# Nanobody substitutions against a bacterial nuclear transport factor 2 family protein

The target is a nuclear transport factor 2 family protein from bacteria, and the sequence shown may be a single domain of it.

Target sequence: MNHFIQLLEEELLSADVRQSREKMDQFLSADFFEFGSSGKTYDKKSVLENLRQLELKNSQIADFTIVVEEESLVICSYRLLLNSFPHSFRSSVWCNNNDEWQMRFHQASKID

Starting nanobody, with residues numbered sequentially along the chain rather than by an antibody scheme: QVQLVESGGGSVQAGGSLRLSCAASGVTFDLIYVGWFRQAPGKQREFVAAILIRDNKPYYADSVKGRFTITRDNAKNTMYLQMDSLKPEDTAVYYCNARQLTDTGYSNNYWGQGTQVTVSS

This is the structural model for those sequences.
Amino acid sequence: MNHFIQLLEEELLSADVRQSREKMDQFLSADFFEFGSSGKTYDKKSVLENLRQLELKNSQIADFTIVVEEESLVICSYRLLLNSFPHSFRSSVWCNNNDEWQMRFHQASKID
Amino acid sequence: QVQLVESGGGSVQAGGSLRLSCAASGVTFDLIYVGWFRQAPGKQREFVAAILIRDNKPYYADSVKGRFTITRDNAKNTMYLQMDSLKPEDTAVYYCNARQLTDTGYSNNYWGQGTQVTVSS
């Protein structure tokens, strides 16, 4: 399995990245969009304007899995834990353009 | 800008060891990871190992786990890859890599020039 994508997911969860518009911008492709755990959809612009308000305290990735691995495309899934408690299932699509992996799509499904 | 300079490559027989070094210079405050990729002739560049700067946690490709060890010397801005139990399949050009994310909106993905590792049977 390609642990490099897990490293990038770990960085996206960090407060340093999530609280910086400029750093988040660098991780997301121009056409990025996501389905949030609340059922709302967000595009790159709305994420950069609002998402840093959603603090992820003591986040941990569990059960990280590469679902599809191609030359310039990776689909991965994992469980997000917050404060050691299950929070959501996550899936992401990453695309590589000119040796730059950026997130193209993200979906969160809350764990009851 | 960040400059990465690799050293320590060479030729070794299967079962042998090599230690690669990657010295980083320039503006290194905003690095998020440093690591190693490799590319064999006719193949895609593949991940080998990396250290996440925030917590110094290492990550390894499955093909090298247990045989390679990545470490970092913060005082010297130098990263090391200890490669043990080398196999012919490890023959490749090894590239040092670092990704920098800044609050100025630049995303910089730096690569060294590469160092050849050759493992003969």

Structures and binding effects described here are all computed predictions; none has been measured in a laboratory.

1. The first round makes one substitution in the starting design, which serves as the first template (the running best): L101E. L101 sits in CDR3, where its nonpolar side chain packs against the target's K23, Q26 and F27. The variant scores below the template, so the starting design is kept. The model finds no clear placement for E101, so its new contacts cannot be read. A likely reason is that a charged side chain is a poor replacement for a greasy one beside F27, and the nearby positive charge of K23 does not appear to make up for it.

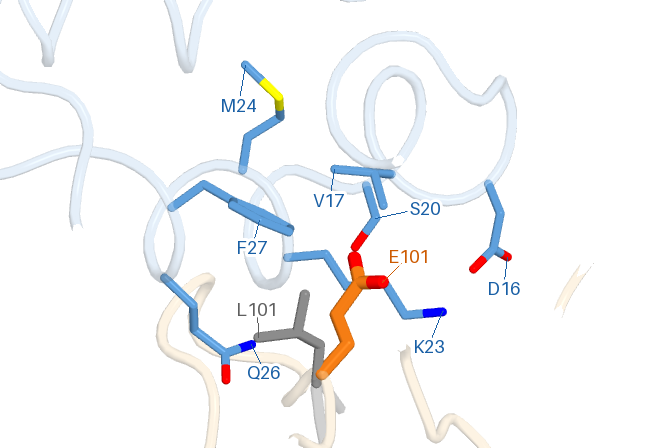
The binder's L101E substitution, with the old side chain in gray, the new one in orange and target residues including K23, Q26 and F27 in blue, laid onto the earlier design's placement. Only one of the repeated predictions is pictured each time, with dashes for its possible hydrogen bonds; only those that persist from model to model count as bonds in the text.

2. This round combines L101Q + T104S + G105W, all in CDR3. In the template, L101 covers the target's K23, Q26 and F27, while T104 only grazes E22 and G105 makes slight contact with E22 and Q26. The modelled interaction gets weaker, and the template stays as it was. None of the three new side chains is placed clearly. Glutamine is uncharged but still polar, so it probably suits the nonpolar part of this contact less well than leucine. The small serine change and the bulky tryptophan were tested alongside it, however, and their shares cannot be separated.

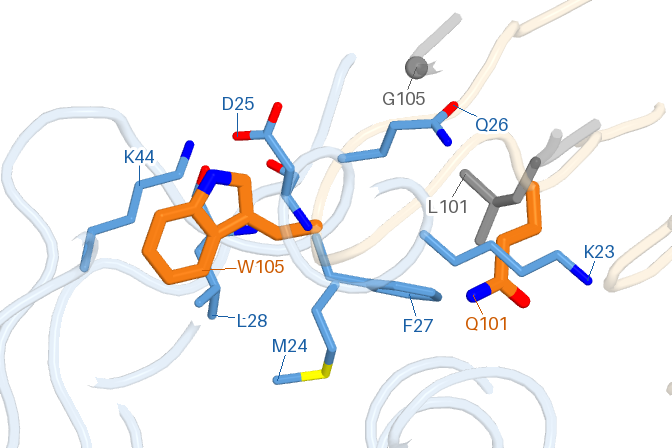
The binder's L101Q and G105W substitutions laid onto the earlier design's placement, with target residues including K23, Q26 and F27.

3. Here the pair is L101E + T102W, at neighboring CDR3 positions. L101 makes the packing contacts already described, and the backbone of T102 hydrogen-bonds to the target's Q26. The pair underperforms the template in silico and is not carried forward. Neither new residue has a dependable placement, so it is unknown whether the backbone bond at 102 survives. The loss of nonpolar packing at 101 is again a plausible contributor, but this round cannot say what the much larger tryptophan adds to or takes from the result.

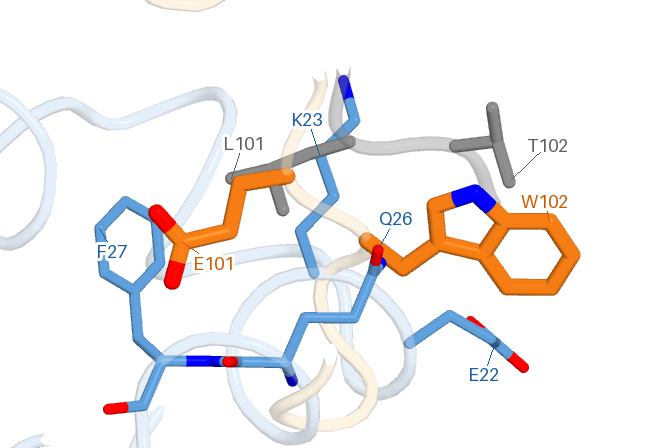
The binder's L101E and T102W substitutions laid onto the earlier design's placement, with the target's E22, K23, Q26 and F27.

4. A single substitution in CDR1 follows: Y33F. Y33 lies against F4 and L7 in the target's first helix. The change keeps the aromatic ring and removes only the hydroxyl group, yet it is disfavored by the calculation, and the template is retained. F33 is not placed with any certainty. The hydroxyl seems to matter, but the contacts listed for Y33 are packing contacts only and do not explain why.

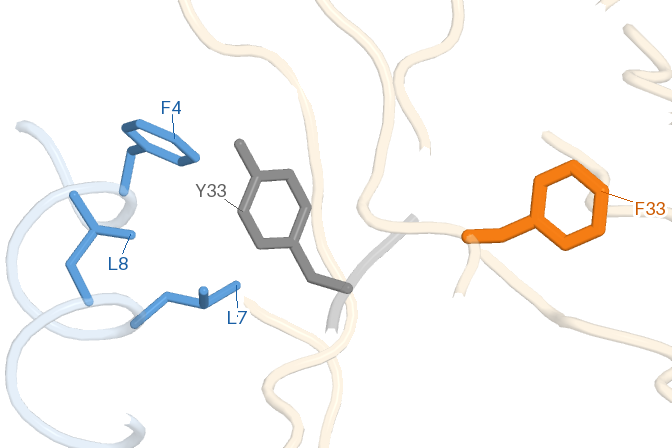
The binder's Y33F substitution laid onto the earlier design's placement, with the target's F4, L7 and L8.

5. Two adjacent CDR3 positions change together: Y106R + S107G. Y106 has only a slight contact with the target's Q26. S107 does more: its backbone hydrogen-bonds to Q26, it packs against the same residue, and it hydrogen-bonds to E100. The double variant scores far above the template and becomes the new one. R106 still only grazes Q26, and G107 keeps the backbone bond while giving up the other two contacts. Elsewhere, the binder's D103 gains a salt bridge with the target's K23. A positive charge at 106 may suit a surface that carries the acidic E22 and E100, though the two substitutions cannot be credited separately.

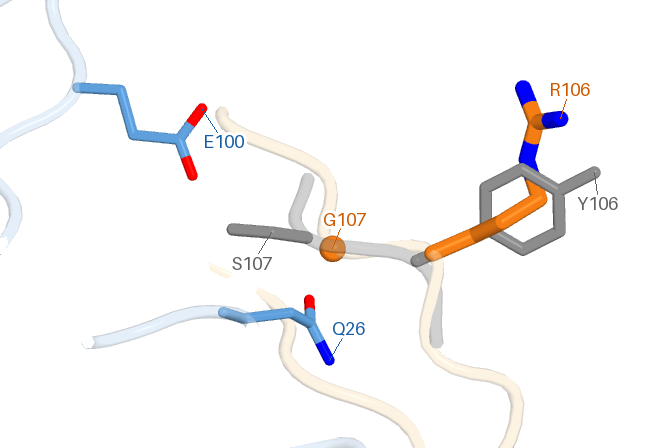
The binder's Y106R and S107G substitutions, with the target's Q26 and E100.

6. Two tyrosines are shortened in the new template: Y33V in CDR1 + Y59V in CDR2. Y33 packs against the target's F4 and L7, and Y59 against Q6 and L7. The pair scores below the template, which remains in place. V33 keeps L7 but loses F4; V59 touches N2, H3 and L7 but no longer Q6. The binder's K57 gains a salt bridge and packing with E10, while D55 comes near that same acidic residue. R54 loses its packing on S14, and R99 loses its salt bridge with E100. Valine's smaller, non-aromatic side chain probably fills this surface less well, and the new K57 contacts do not offset the combined change.

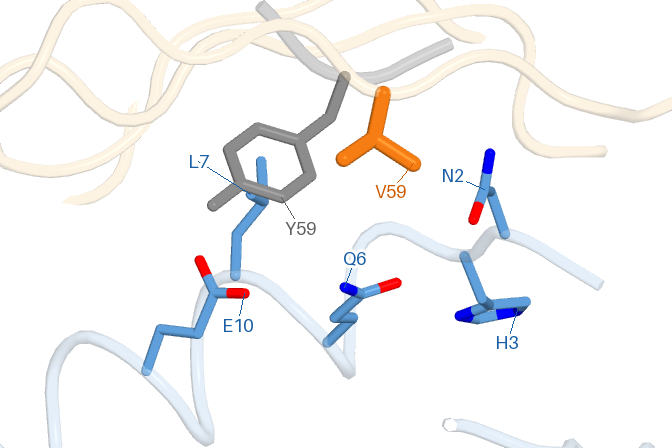
The binder's Y59V substitution, with the target's N2, H3, Q6, L7 and E10.

7. This round spreads across two loops: L52F in CDR2 + R99L + N109D in CDR3. L52 packs against the target's L7 and E11, R99 forms a salt bridge with E100, and the side chain of N109 hydrogen-bonds to the backbone of D99. The triple variant falls far below the template and is dropped. No clear placement emerges for any of the new residues. On charge alone, the result is understandable: R99L removes a positive partner for E100, and N109D adds a negative group near D99. The larger ring at 52 may also contribute, and the round does not separate the three.

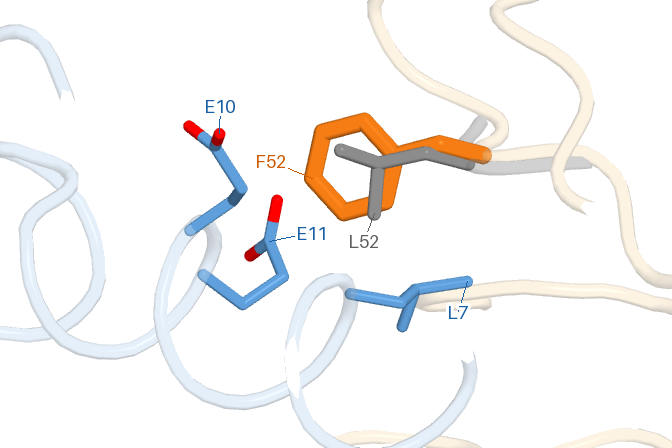
The binder's L52F substitution laid onto the earlier design's placement, with the target's L7, E10 and E11.

8. The next combination is L52N + Y59L in CDR2 + G107S in CDR3. L52 rests on the target's L7 and E11, Y59 on Q6 and L7, and G107 offers its backbone bond to Q26. The result is roughly level with the template, which is kept. N52 still touches L7 and adds a hydrogen bond to E10, L59 packs against N2 and L7, and S107 retains the backbone bond while also packing against Q26. R54 gains a hydrogen bond to S14 and a salt bridge with D16, and R99 bonds to the backbone of W101. Against that, Y33 no longer reaches F4, and R99 loses its salt bridge with E100. Gains and losses seem to cancel, a balance that may hide opposing effects.

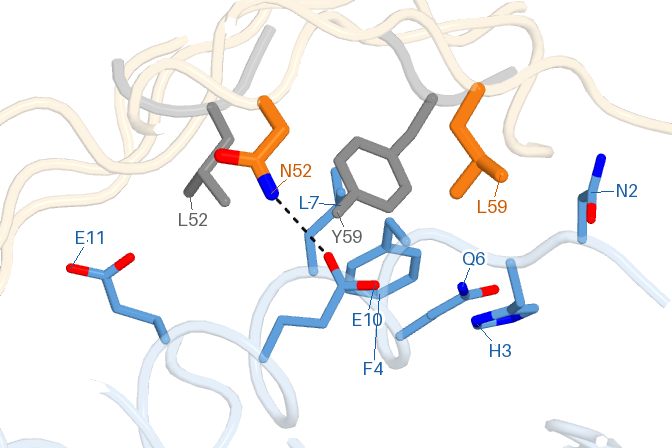
The binder's L52N and Y59L substitutions, with target residues including N2, Q6, L7, E10 and E11.

9. Position 52 changes again, this time in L52D + R54K + G105Y. L52 packs against the target's L7 and E11; R54 forms a salt bridge with E11 and packs against S14; G105 lightly touches E22 and Q26. The combination outperforms the template in silico and replaces it. D52 keeps L7 but places a negative charge near E11, which would not be expected to help by itself. K54 preserves the salt bridge with E11 without the S14 contact, and Y105 still makes only light contact. R106 now packs against Q26, and its backbone hydrogen-bonds to E22. These firmer R106 contacts may help, but the source of the gain is not isolated.

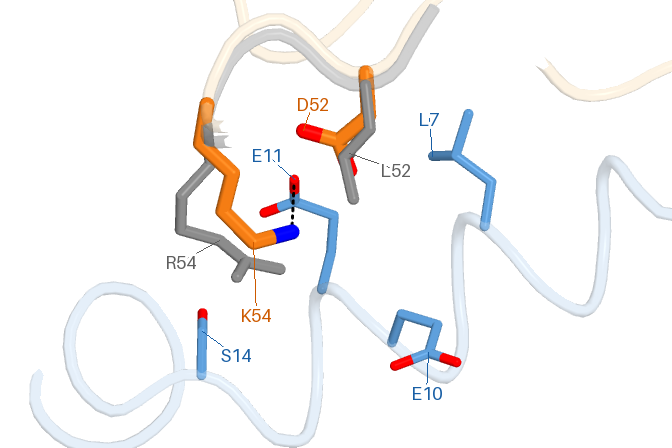
The binder's L52D and R54K substitutions, with the target's L7, E10, E11 and S14.

10. Y59T in CDR2 is combined with D103N + Y105K in CDR3. In the current template, Y59 packs against the target's H3, Q6 and L7. D103 hydrogen-bonds to S20 and forms a salt bridge with K23, despite lying near the acidic D16, while Y105 only brushes E22 and Q26. The calculation strongly disfavors the triple variant, and the template stands. The new side chains have no clear placement. Threonine offers much less surface than tyrosine, and neutral asparagine cannot maintain a salt bridge with K23; either loss could contribute, as could the lysine at 105.

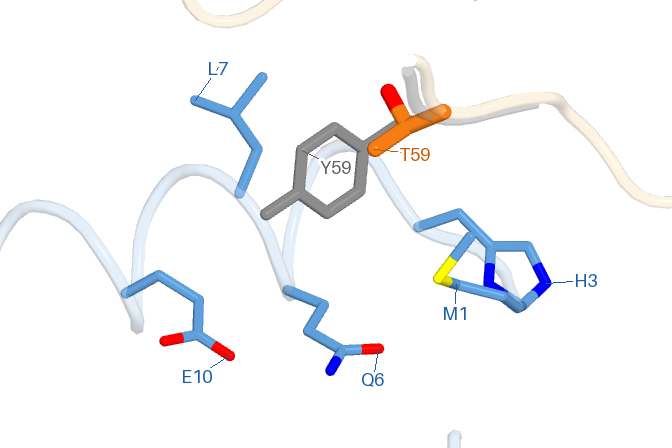
The binder's Y59T substitution laid onto the earlier design's placement, with the target's M1, H3, Q6, L7 and E10.

11. One CDR3 residue changes on its own: N109V. The N109 side chain hydrogen-bonds to the backbone of the target's D99. The variant scores above the template and is carried forward. V109 gives up that bond and packs against D99 and E100 instead. K57 gains a salt bridge with E10, while R99 hydrogen-bonds to the backbone of Q26 and packs against F27. R99 loses its bond to the Q26 side chain, and R106 its backbone bond to E22. Because this is a single substitution, the predicted improvement belongs to it, probably because nonpolar packing at 109 is worth more here than the polar contact it replaces.

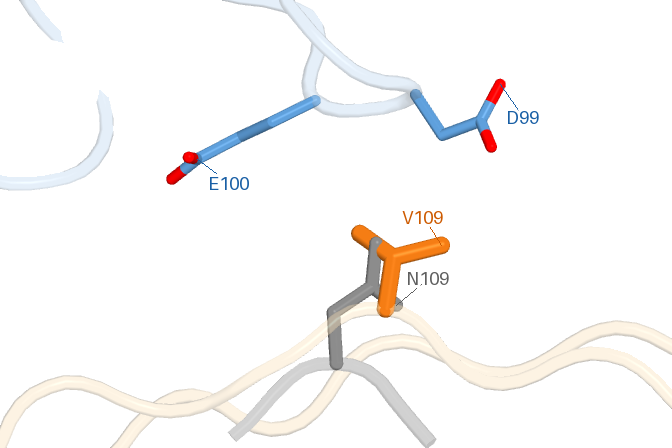
The binder's N109V substitution, with the target's D99 and E100.

12. This round pairs F29S in CDR1 + Y105G in CDR3. F29 has no lasting contact with the target, and Y105 only skims E22 and Q26. The pair scores about the same as the template, so nothing is carried forward. S29 also remains without a lasting contact, whereas the backbone of G105 now hydrogen-bonds to Q26. That extra bond brings no clear net gain, and the contacts do not show whether a cost elsewhere offsets it.

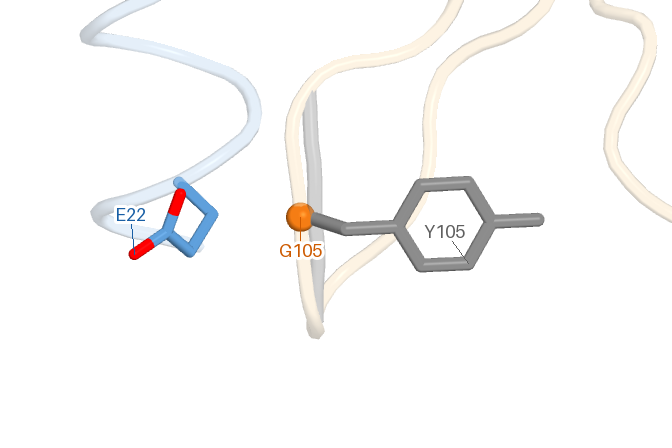
The binder's Y105G substitution, with the target's E22.

13. Two aromatic residues change in Y59L + Y105F. Y59, in CDR2, packs against the target's N2, Q6 and L7, while Y105, in CDR3, lightly touches E22 and Q26. The modelled interaction becomes much weaker, and the template is unchanged. L59 now contacts N2 and H3 but loses Q6 and L7, and F105 keeps only a faint touch on Q26. K57 loses its salt bridge with E10, the backbone of P58 loses its bond to N2, and D52 comes near the acidic E10. Leucine is probably too small to cover what tyrosine covers, although the change at 105 leaves the cause partly open.

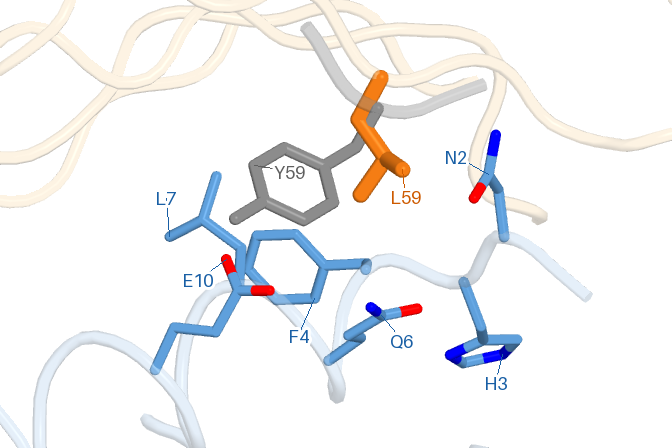
The binder's Y59L substitution, with target residues including N2, H3, Q6, L7 and E10.

14. I32P + Y33N in CDR1 join Y105I in CDR3. I32 packs against the target's E11, Y33 against F4 and L7, and Y105 makes its usual slight contact with E22 and Q26. The variant scores far below the template and is set aside. None of its new residues can be placed clearly. Replacing an aromatic tyrosine with small, polar asparagine beside F4 and L7 is a likely handicap, but the proline and isoleucine changes could also matter.

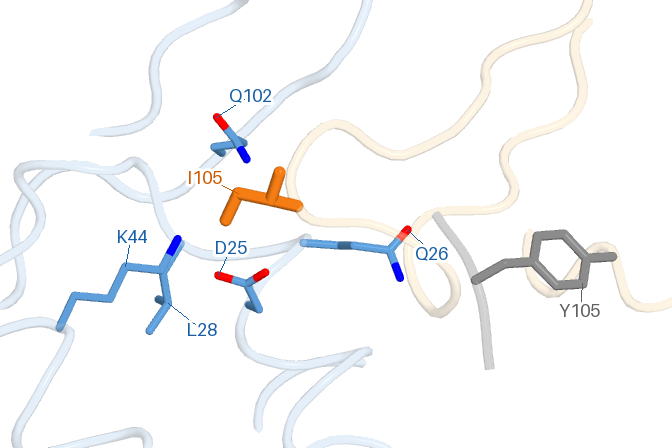
The binder's Y105I substitution laid onto the earlier design's placement, with target residues including Q26, L28 and Q102.

15. Three CDR3 residues change: L101Y + D103Y + R106N. L101 packs against the target's K23, Q26 and F27; D103 hydrogen-bonds to S20 and forms a salt bridge with K23; R106 packs against Q26 and forms a salt bridge with E100. The triple variant underperforms by a wide margin, leaving the template in place. Y101 looks well connected, touching V17, K23 and F27, with a hydrogen bond to E11 and a backbone bond to Q26. Y103, however, makes only marginal contacts, and N106 has no lasting one. The backbone bonds of P58 to N2 and G107 to Q26 also disappear, as does R99's packing on F27. I32 gains F27, and Y59 and N108 gain hydrogen bonds to E10 and E100. Losing two salt bridges probably outweighs these gains.

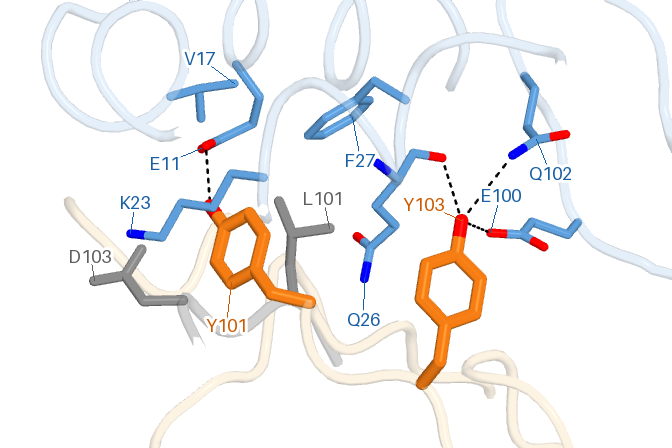
The binder's L101Y and D103Y substitutions, with target residues including E11, V17, K23, F27 and E100.

16. Y59N in CDR2 is tested with L101K + Y105R in CDR3. Y59 packs against the target's N2, Q6 and L7, L101 against K23, Q26 and F27, and Y105 barely meets E22 and Q26. The calculation disfavors this variant by a large margin, and the template is retained. The new residues lack a clear placement. Lysine at 101 brings a positive charge toward K23 and loses leucine's nonpolar character, while asparagine at 59 is smaller and more polar than tyrosine. Both are plausible handicaps, but the effects remain combined.

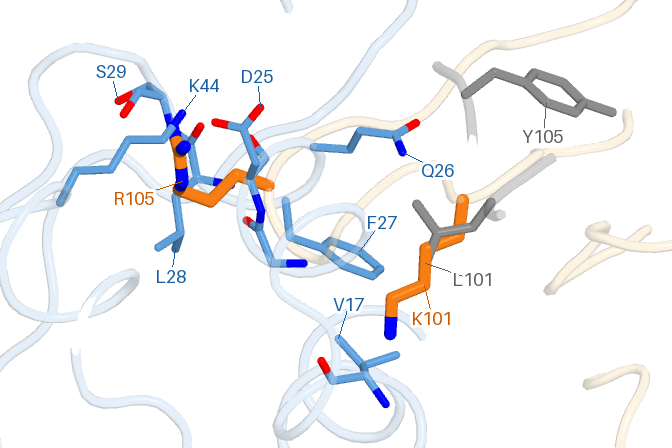
The binder's L101K and Y105R substitutions laid onto the earlier design's placement, with target residues including V17, Q26 and F27.

The best design overall is the one reached with N109V. It differs from the start by L52D, R54K, G105Y, Y106R, S107G and N109V, and its predicted interaction is far stronger than that of the starting nanobody.

Final design: QVQLVESGGGSVQAGGSLRLSCAASGVTFDLIYVGWFRQAPGKQREFVAAIDIKDNKPYYADSVKGRFTITRDNAKNTMYLQMDSLKPEDTAVYYCNARQLTDTYRGNVYWGQGTQVTVSS

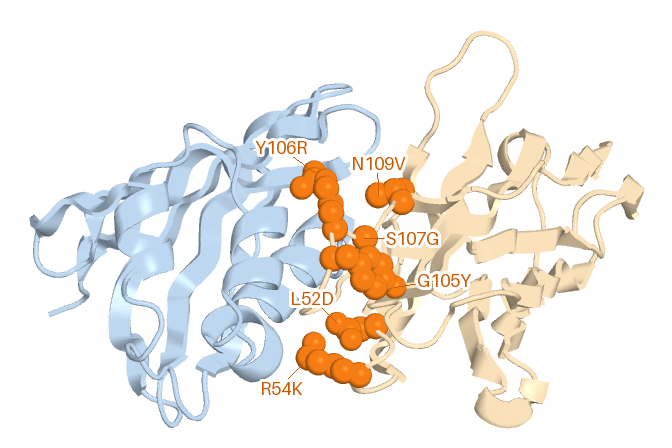
The whole final complex, with the target in pale blue, the binder in pale orange and the side chains that differ from the start shown as orange spheres.

What the predictions favor is a binder that pairs nonpolar and aromatic packing with well-placed charges. At 101, leucine against the target's K23, Q26 and F27 is the best choice tried: glutamate scores worse alone, and glutamine, tyrosine and lysine all appear in weaker combinations. At 33, tyrosine against F4 and L7 is favored even over phenylalanine. Tyrosine at 59 also looks valuable near N2, Q6 and L7, but less certainly, because its replacements were never tested alone and one combination containing leucine held level.

The target's acidic residues favor positive partners: K54 for E11, K57 for E10, and R99 and R106 for E100. D103 serves the opposite need, facing K23. These charge lessons rest on contacts and combined substitutions, so they are suggestions rather than isolated effects. At 109, small, nonpolar valine beside D99 and E100 has the clearest support as an improvement. Glycine at 107 belongs to a much better pair, though serine later appears in a combination that breaks even.

Positions 52 and 105 teach less: aspartate and tyrosine there arrived together in a favored combination, and their own contributions remain unknown. The main things to avoid are polar or charged replacements for L101, trimming Y33, and giving up the charge pairs around K23 and E100 without a clear replacement.